Nanobody edits against a phage head-tail connector protein

The target is a phage gp6-like head-tail connector protein from Eubacteriales, possibly a single domain of it. The binder is a nanobody of 120 residues. All structures and binding effects described here come from computation, with none measured in an experiment.

Target sequence: MDKESIIENLIIYLGESDKRIISLLVDLACQNVVNRRYPFGYAEEQEQAAIAQYSNVVFRAVVYAYNMQGAEGQSSHSENGVSRSYIEEDKLYTEIVPVCKVL

Starting nanobody: DVQLVESGGGLVQPGGSLRLSCAASGDISPDAALGWYRQAPGKQRELVATINKNGRTLYADSVKGRFTISRDNAKNTVYLQMNSLRPEDTAVYYCNAIDLDREGNLVFYWGQGTLVTVSS

Predicted starting complex, target first:
Amino acid sequence: MDKESIIENLIIYLGESDKRIISLLVDLACQNVVNRRYPFGYAEEQEQAAIAQYSNVVFRAVVYAYNMQGAEGQSSHSENGVSRSYIEEDKLYTEIVPVCKVL
Amino acid sequence: DVQLVESGGGLVQPGGSLRLSCAASGDISPDAALGWYRQAPGKQRELVATINKNGRTLYADSVKGRFTISRDNAKNTVYLQMNSLRPEDTAVYYCNAIDLDREGNLVFYWGQGTLVTVSS
């Protein structure tokens, strides 16, 4: 699934009318996926392939990030807000198998 | 195995109202987002309204203030209340469900559609 399709589907799933919010979160999640897949650099085709291969990671990462912002009712982080461990965010990306060299 | 069954379509005069229903059955999760799309003759299918598990809604600009989406989570049923209907609302209305599988991939389900005709 390409990035634009990921954004459109997440807008519907999360119920967010501001596409810019979803696009930003998708861009960040995609960047994390690609950097973990290709820690030594990549070409444009490899970037798109990594996003397509790990689109499940992108979906989960955006859903997690969106819910952690507390966007539903708060403009700032609450000390008493529902917080899953921030360590859980790193766990979203651990299934990515890094490529040792770009060939 | 998921089924979506629409009902409530029909013929109505301009300014009238209709209520569409869609019952979702099978292995659909309670976390799925439910919604309505429509396709008029000769046009591409377009989003009408969606509602997620938390009750957050999205509406197409063309229907805001006239249409209201709601859901009954216990029955996995979504409703579309359509008020102040116009001839341009004439279309086949499709129920849709968007879910995440255990691997985090989006999964899409579609109903067969119900015809709404707005004409004098």

Numbering runs sequentially along each chain and follows no antibody scheme. The site includes a helical stretch of the target from Asn9 to Leu14, the following loop of Gly15, Glu16 and Ser17, and a helical face bearing Asn56, Phe59, Arg60, Val63 and Tyr66. The nanobody starts with CDR1 against target Tyr13, CDR2 over Ile11, Ile12 and the loop, and CDR3 spanning both helical parts. Each mutant is compared with the parent sequence, meaning the best design up to that point.

N52I/L58Q, in CDR2, is predicted to be deleterious. In the parent sequence, Asn52 hydrogen bonds to the backbone of target Leu14, while Leu58 lies against target Ile11, Ile12 and Ser17. The mutant has no reliable binding pose. Isoleucine cannot make that side-chain bond, and glutamine brings a polar amide to a largely hydrocarbon patch, so either edit could be responsible.

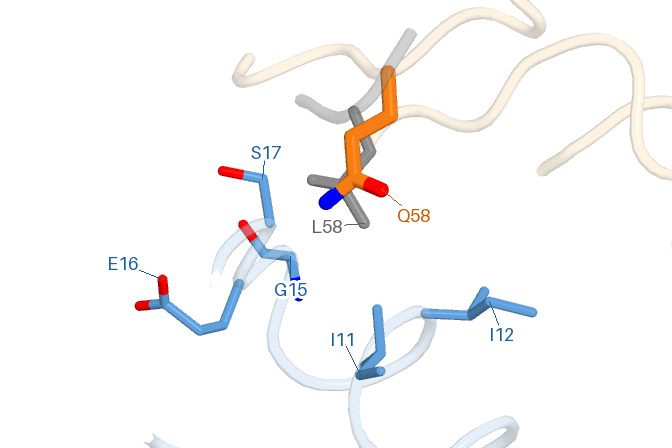
L58Q beside target Ile11, Ile12 and Gly15 to Ser17, with the old side chain gray, the new one orange and the target's residues blue. Here and below, any dashes link polar atoms that lie close in one sampled model; the text follows the consensus of the predictions, so the two can differ.

For G104A/L106S, in CDR3, the prediction is deleterious. Gly104 only grazes target Asn56 and Arg60, whereas Leu106 rests on target Phe59. The mutant cannot be placed with confidence. A small, polar serine would leave the aromatic ring less covered, although alanine might also restrict the loop's shape.

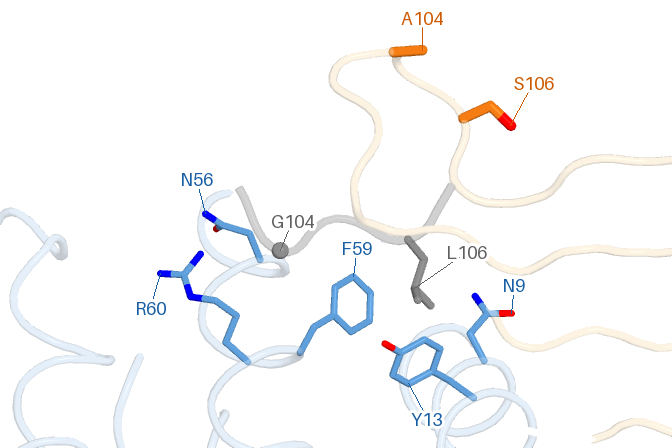
L106S and G104A laid onto the parent's pose, near target Asn9, Tyr13, Asn56, Phe59 and Arg60.

The pair T50L/L100F is predicted to be deleterious. Thr50 in CDR2 originally contacts target Ile12, and Leu100 in CDR3 contacts target Tyr13. Both replacements are hydrophobic and larger, yet no dependable pose emerges. Shape may matter here as well as hydrophobicity.

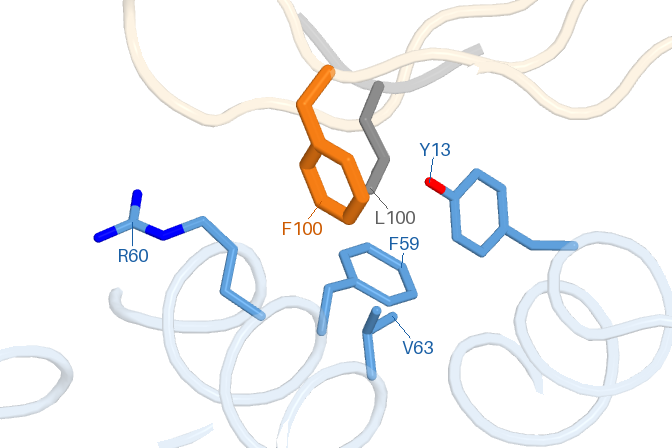
L100F with target Tyr13, Phe59, Arg60 and Val63.

T50H/L100E/L106E is predicted to be strongly deleterious. It puts an imidazole where Thr50 meets target Ile12, and carboxylates where the two CDR3 leucines meet target Tyr13 and Phe59. The binding mode becomes uncertain. Burying charge against aromatic rings costs hydration with little in return, a plausible cause, though the histidine may contribute.

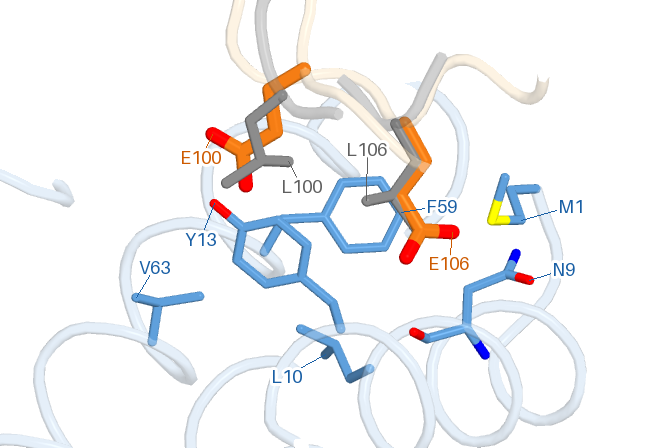
L106E and L100E laid onto the parent's pose, near target Met1, Asn9, Leu10, Tyr13, Phe59 and Val63.

The single CDR2 edit N54K is predicted to be neutral. Neither asparagine nor lysine keeps a steady contact with the target, so the added charge has no evident partner. Elsewhere, binder Leu100 picks up target Phe59 and binder Leu106 picks up target Met1, without a net benefit. The parent sequence is kept.

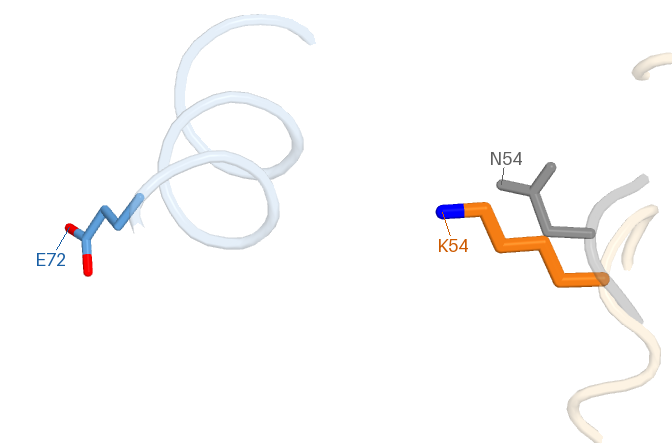
N54K with target Glu72.

With N105G, in CDR3, the predicted effect is neutral. Asn105 brushes target Asn56, and the glycine brushes Arg60 instead. The same extra contacts from binder Leu100 and Leu106 appear. The Asn105 side chain seems to contribute little in this parent, and the edit is not retained.

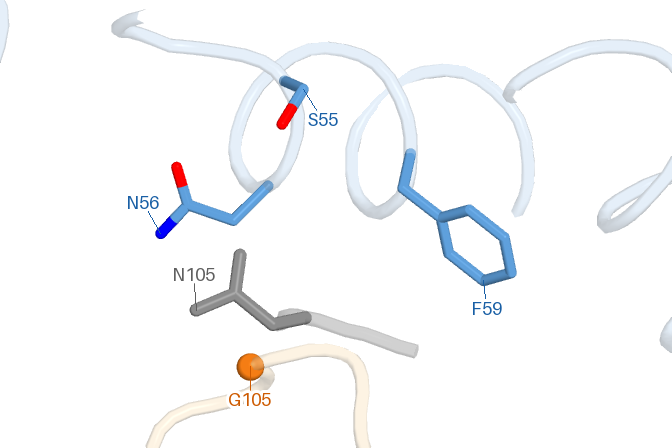
N105G near target Ser55, Asn56 and Phe59.

R56W/F108Q is predicted to be neutral. In CDR2, Arg56 sits against target Gly15, while the tryptophan spreads over Ile11, Gly15, Glu16 and Ser17 and hydrogen bonds to the Gly15 backbone. In CDR3, replacing Phe108 with glutamine reduces the packing on target Asn9 to a glancing touch. Binder Leu58 also loses target Ile11. Gains and losses may cancel, and the parent sequence stands.

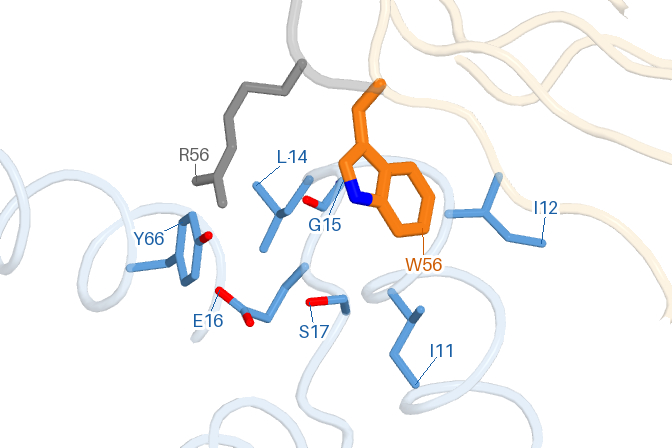
R56W among target Ile11, Ile12, Leu14 to Ser17 and Tyr66.

On its own, N52Y is predicted to be neutral. The hydrogen bond to the target Leu14 backbone gives way to ring packing on Leu14 and Gly15, and the pose shifts. In CDR1, Ser29 and Asp31 gain hydrogen bonds to target Tyr13, while binder Thr50, Arg56 and Leu58 lose target Ile12, Gly15 and Ile11, respectively. One set of contacts is traded for another, suggesting that the Asn52 bond is replaceable. The edit is set aside.

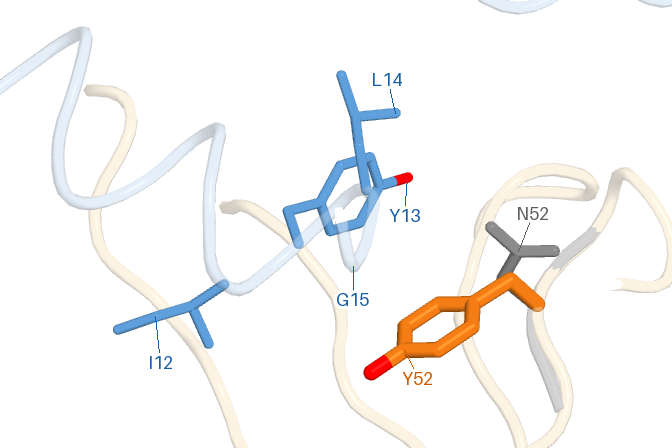
N52Y with target Ile12 to Gly15, the old binder laid onto the new pose.

A33P/I98L is predicted to be beneficial and becomes the parent sequence. Proline in CDR1 meets target Tyr13 as alanine did, and leucine in CDR3 meets target Ile12 and Tyr13 as isoleucine did. Binder Leu106 adds target Met1, but that also happens in neutral mutants. The contacts leave the gain unexplained, though a finer fit of nonpolar surfaces is possible.

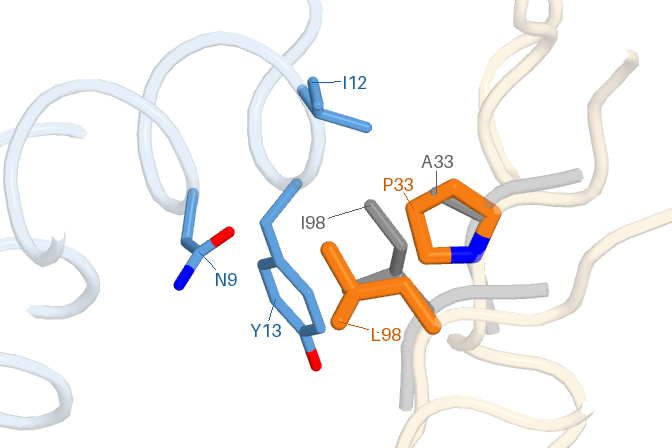
I98L and A33P against target Asn9, Ile12 and Tyr13.

L58F alone is predicted to be deleterious. In this parent, Leu58 covers target Ile11, Gly15 and Ser17, and with phenylalanine there is no trustworthy pose. Since the side chain stays hydrophobic, the inference is that leucine's size and branched shape suit this spot where the helix turns into the loop.

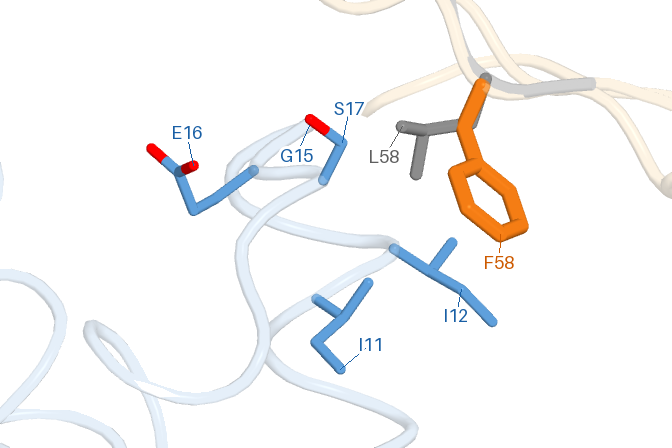
L58F next to target Ile11, Ile12 and Gly15 to Ser17.

The reversion P33A is predicted to be beneficial. The contact at position 33 moves from target Tyr13 to Ile12. Binder Leu98 gains target Asn9, the Gly104 backbone hydrogen bonds to target Arg60, and Asn105 hydrogen bonds to target Asn56. Binder Arg56 loses a salt bridge with target Glu16, and Leu58 loses target Gly15. This new parent sequence differs from the start only by I98L, so the leucine accounts for the earlier gain. Its branch lies farther from the backbone than isoleucine's, which may fit Ile12 and Tyr13 better.

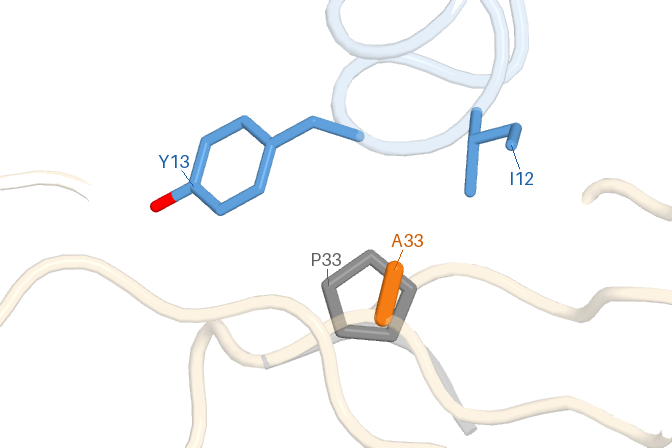
P33A beside target Ile12 and Tyr13.

For K53S, in CDR2, the prediction is neutral. Neither side chain engages the target consistently, and a new hydrogen bond from binder Asn105 to target Arg60 brings no clear advantage. Lys53 stays.

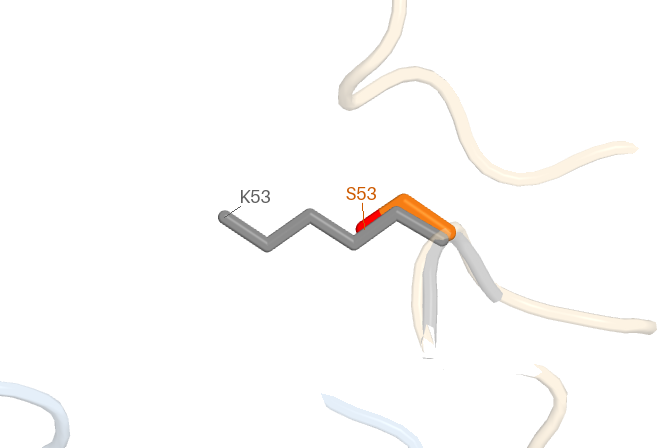
K53S, with no target residue close enough to be drawn.

T50L/L100F/F108W is predicted to be deleterious. Leu50 keeps the contact with target Ile12, and Phe100 adds Val63 to the Tyr13 and Phe59 contacts of Leu100. Trp108 hydrogen bonds to Asn9, where Phe108 packed, and reaches Ile12. Around target Ser55, Asn56 and Arg60, the CDR3 hydrogen bonds rearrange, and binder Leu58 loses target Ile11. The larger side chains may unsettle the overall fit even as they reach more of the target.

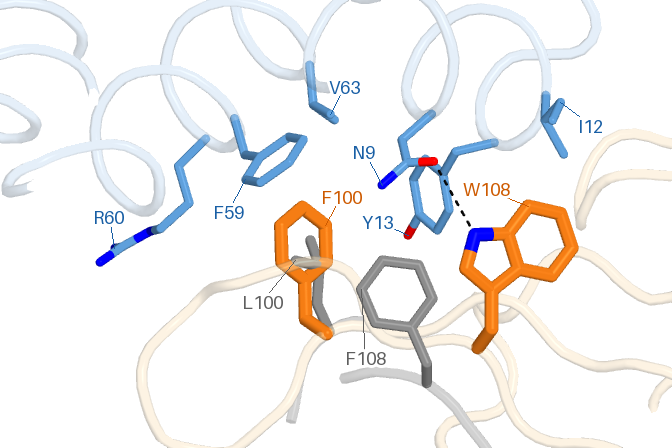
L100F and F108W among target Asn9, Ile12, Tyr13, Phe59, Arg60 and Val63.

With one edit in each CDR, D31L/T50I/N105R is predicted to be strongly deleterious. Beforehand, Asp31 skims target Tyr13, Thr50 contacts target Ile12, and Asn105 hydrogen bonds to target Asn56. Afterwards, no pose is convincing. Arginine could be repelled by target Arg60, and position 50 is again enlarged, but the causes cannot be separated.

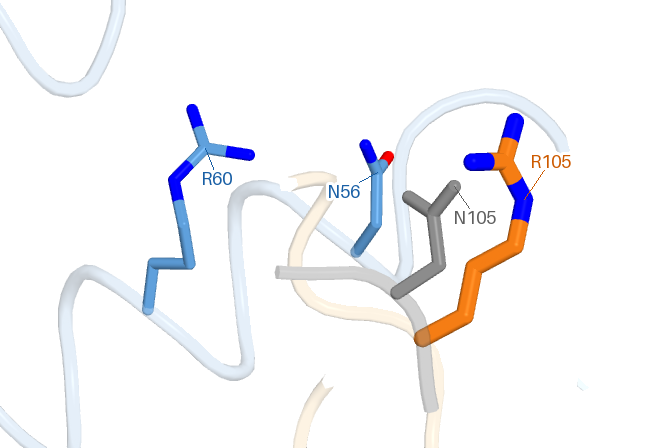
N105R near target Asn56 and Arg60.

N52S/L100M/F108N is predicted to be beneficial, and all three edits enter the parent sequence. Ser52 gives up the bond to the target Leu14 backbone and only skims Tyr13 to Gly15. Met100 keeps the leucine's contacts with target Tyr13 and Phe59, while Asn108 retains just a light touch on Asn9. Framework Leu47 now reaches target Ile12, Leu58 regains target Gly15, and the Glu103 backbone bonds to target Asn56. The hydrogen bonds from binder Gly104 and Asn105 disappear, as does the Leu106 contact with target Met1. Smaller flanking residues and a flexible methionine may let the nonpolar center settle better, but no single edit can be credited.

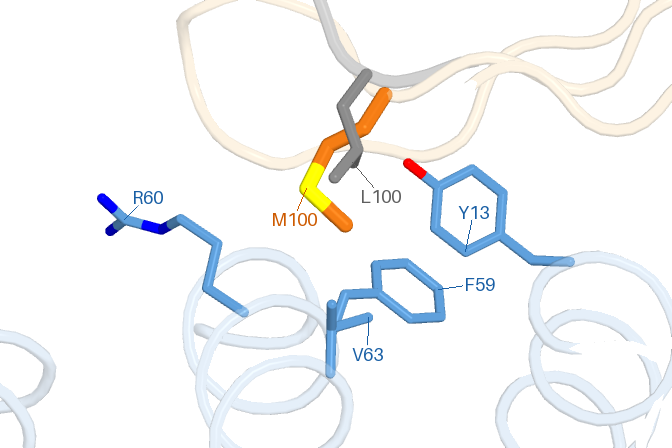
L100M with target Tyr13, Phe59, Arg60 and Val63.

The combination A33T/L58R is predicted to be deleterious. Thr33 preserves alanine's packing on target Ile12 and Tyr13 and adds a hydrogen bond to the Tyr13 backbone. Where Leu58 covered target Ile11, Ile12, Gly15 and Ser17, arginine only grazes Ile11, Glu16 and Ser17, forming no salt bridge. The lost packing probably outweighs the new bond.

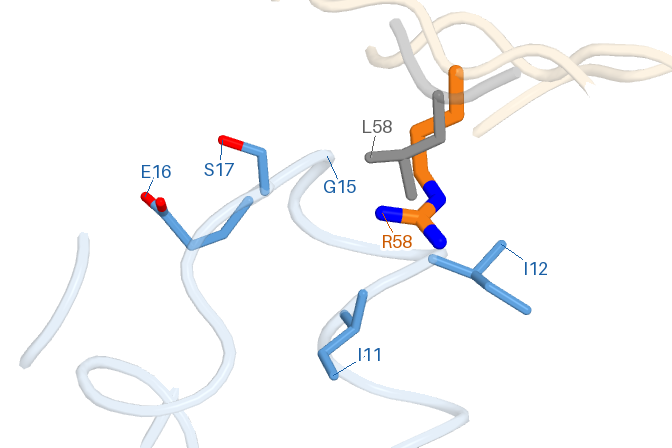
L58R beside target Ile11, Ile12 and Gly15 to Ser17.

R56Y/G104Y/N105W is predicted to be neutral. Tyr56 holds target Gly15 but loses the Tyr66 contact that arginine makes in this parent. In CDR3, faint contacts become firmer, with Tyr104 against target Asn56 and Arg60 and Trp105 against Ser55 and Asn56. Covering this polar rim with rings appears to offer little, and the parent sequence is unchanged.

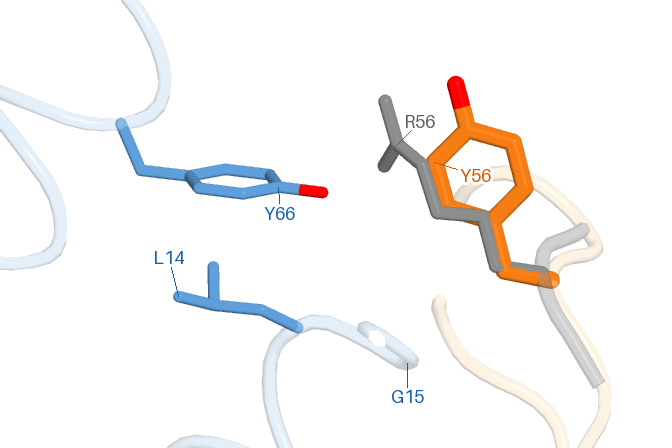
R56Y near target Leu14, Gly15 and Tyr66.

For L58S/L98Y/L106I, the predicted effect is strongly deleterious. Leu58 spans target Ile11, Ile12 and the loop, Leu98 covers Asn9, Ile12 and Tyr13, and Leu106 covers Asn9, Leu10, Tyr13 and Phe59. Shrinking the first, enlarging the second and moving the branch of the third leaves no credible pose. Each change could disturb the nonpolar center, and their shares are unknown.

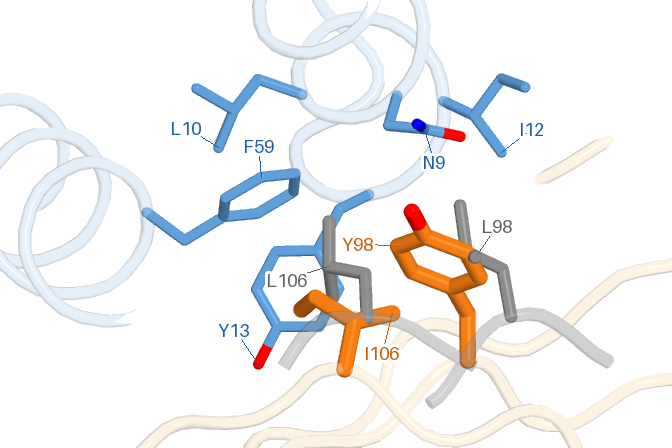
L98Y and L106I against target Asn9, Leu10, Ile12, Tyr13 and Phe59.

The best design overall carries N52S/I98L/L100M/F108N. It is predicted to bind far better than the starting nanobody, and its modelled interface is confident.

Final nanobody: DVQLVESGGGLVQPGGSLRLSCAASGDISPDAALGWYRQAPGKQRELVATISKNGRTLYADSVKGRFTISRDNAKNTVYLQMNSLRPEDTAVYYCNALDMDREGNLVNYWGQGTLVTVSS

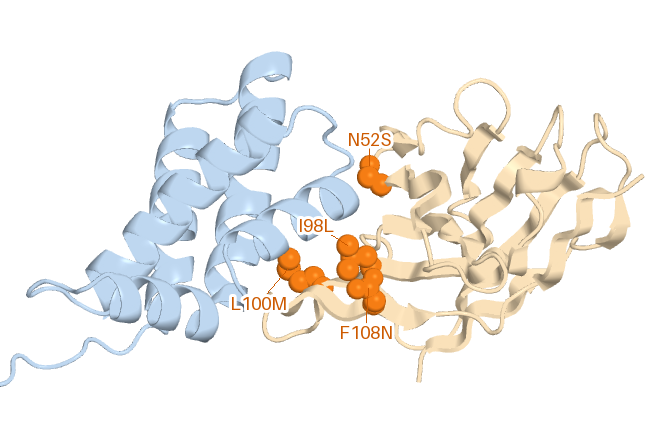
The whole final complex, with the target pale blue, the binder pale orange and the side chains that differ from the start as orange spheres.

The predictions favor close, mostly nonpolar packing around target Ile12, Tyr13 and Phe59. On the binder, that means leucine at 98 over Ile12 and Tyr13, leucine at 106 between Tyr13 and Phe59, and leucine at 58 across Ile11, Ile12 and the loop. Small Ala33 and Thr50, together with framework Leu47, surround target Ile12. Position 100 suits a nonaromatic, hydrophobic side chain, with methionine favored in the company of small polar residues at 52 and 108. At the edges, binder Arg56 rests on target Gly15 and Tyr66, and the Glu103 backbone bonds to target Asn56.

The predictions argue against replacing Leu58 or Leu106, enlarging Thr50, or putting phenylalanine or glutamate at 100, although among these only L58F is tested alone. The edits at binder positions 53 and 54, and the added rings at 56, 104 and 105, bring no predicted gain. Extra hydrogen bonds and broader contact appear to matter less than medium-sized aliphatic side chains that fit the center of the site.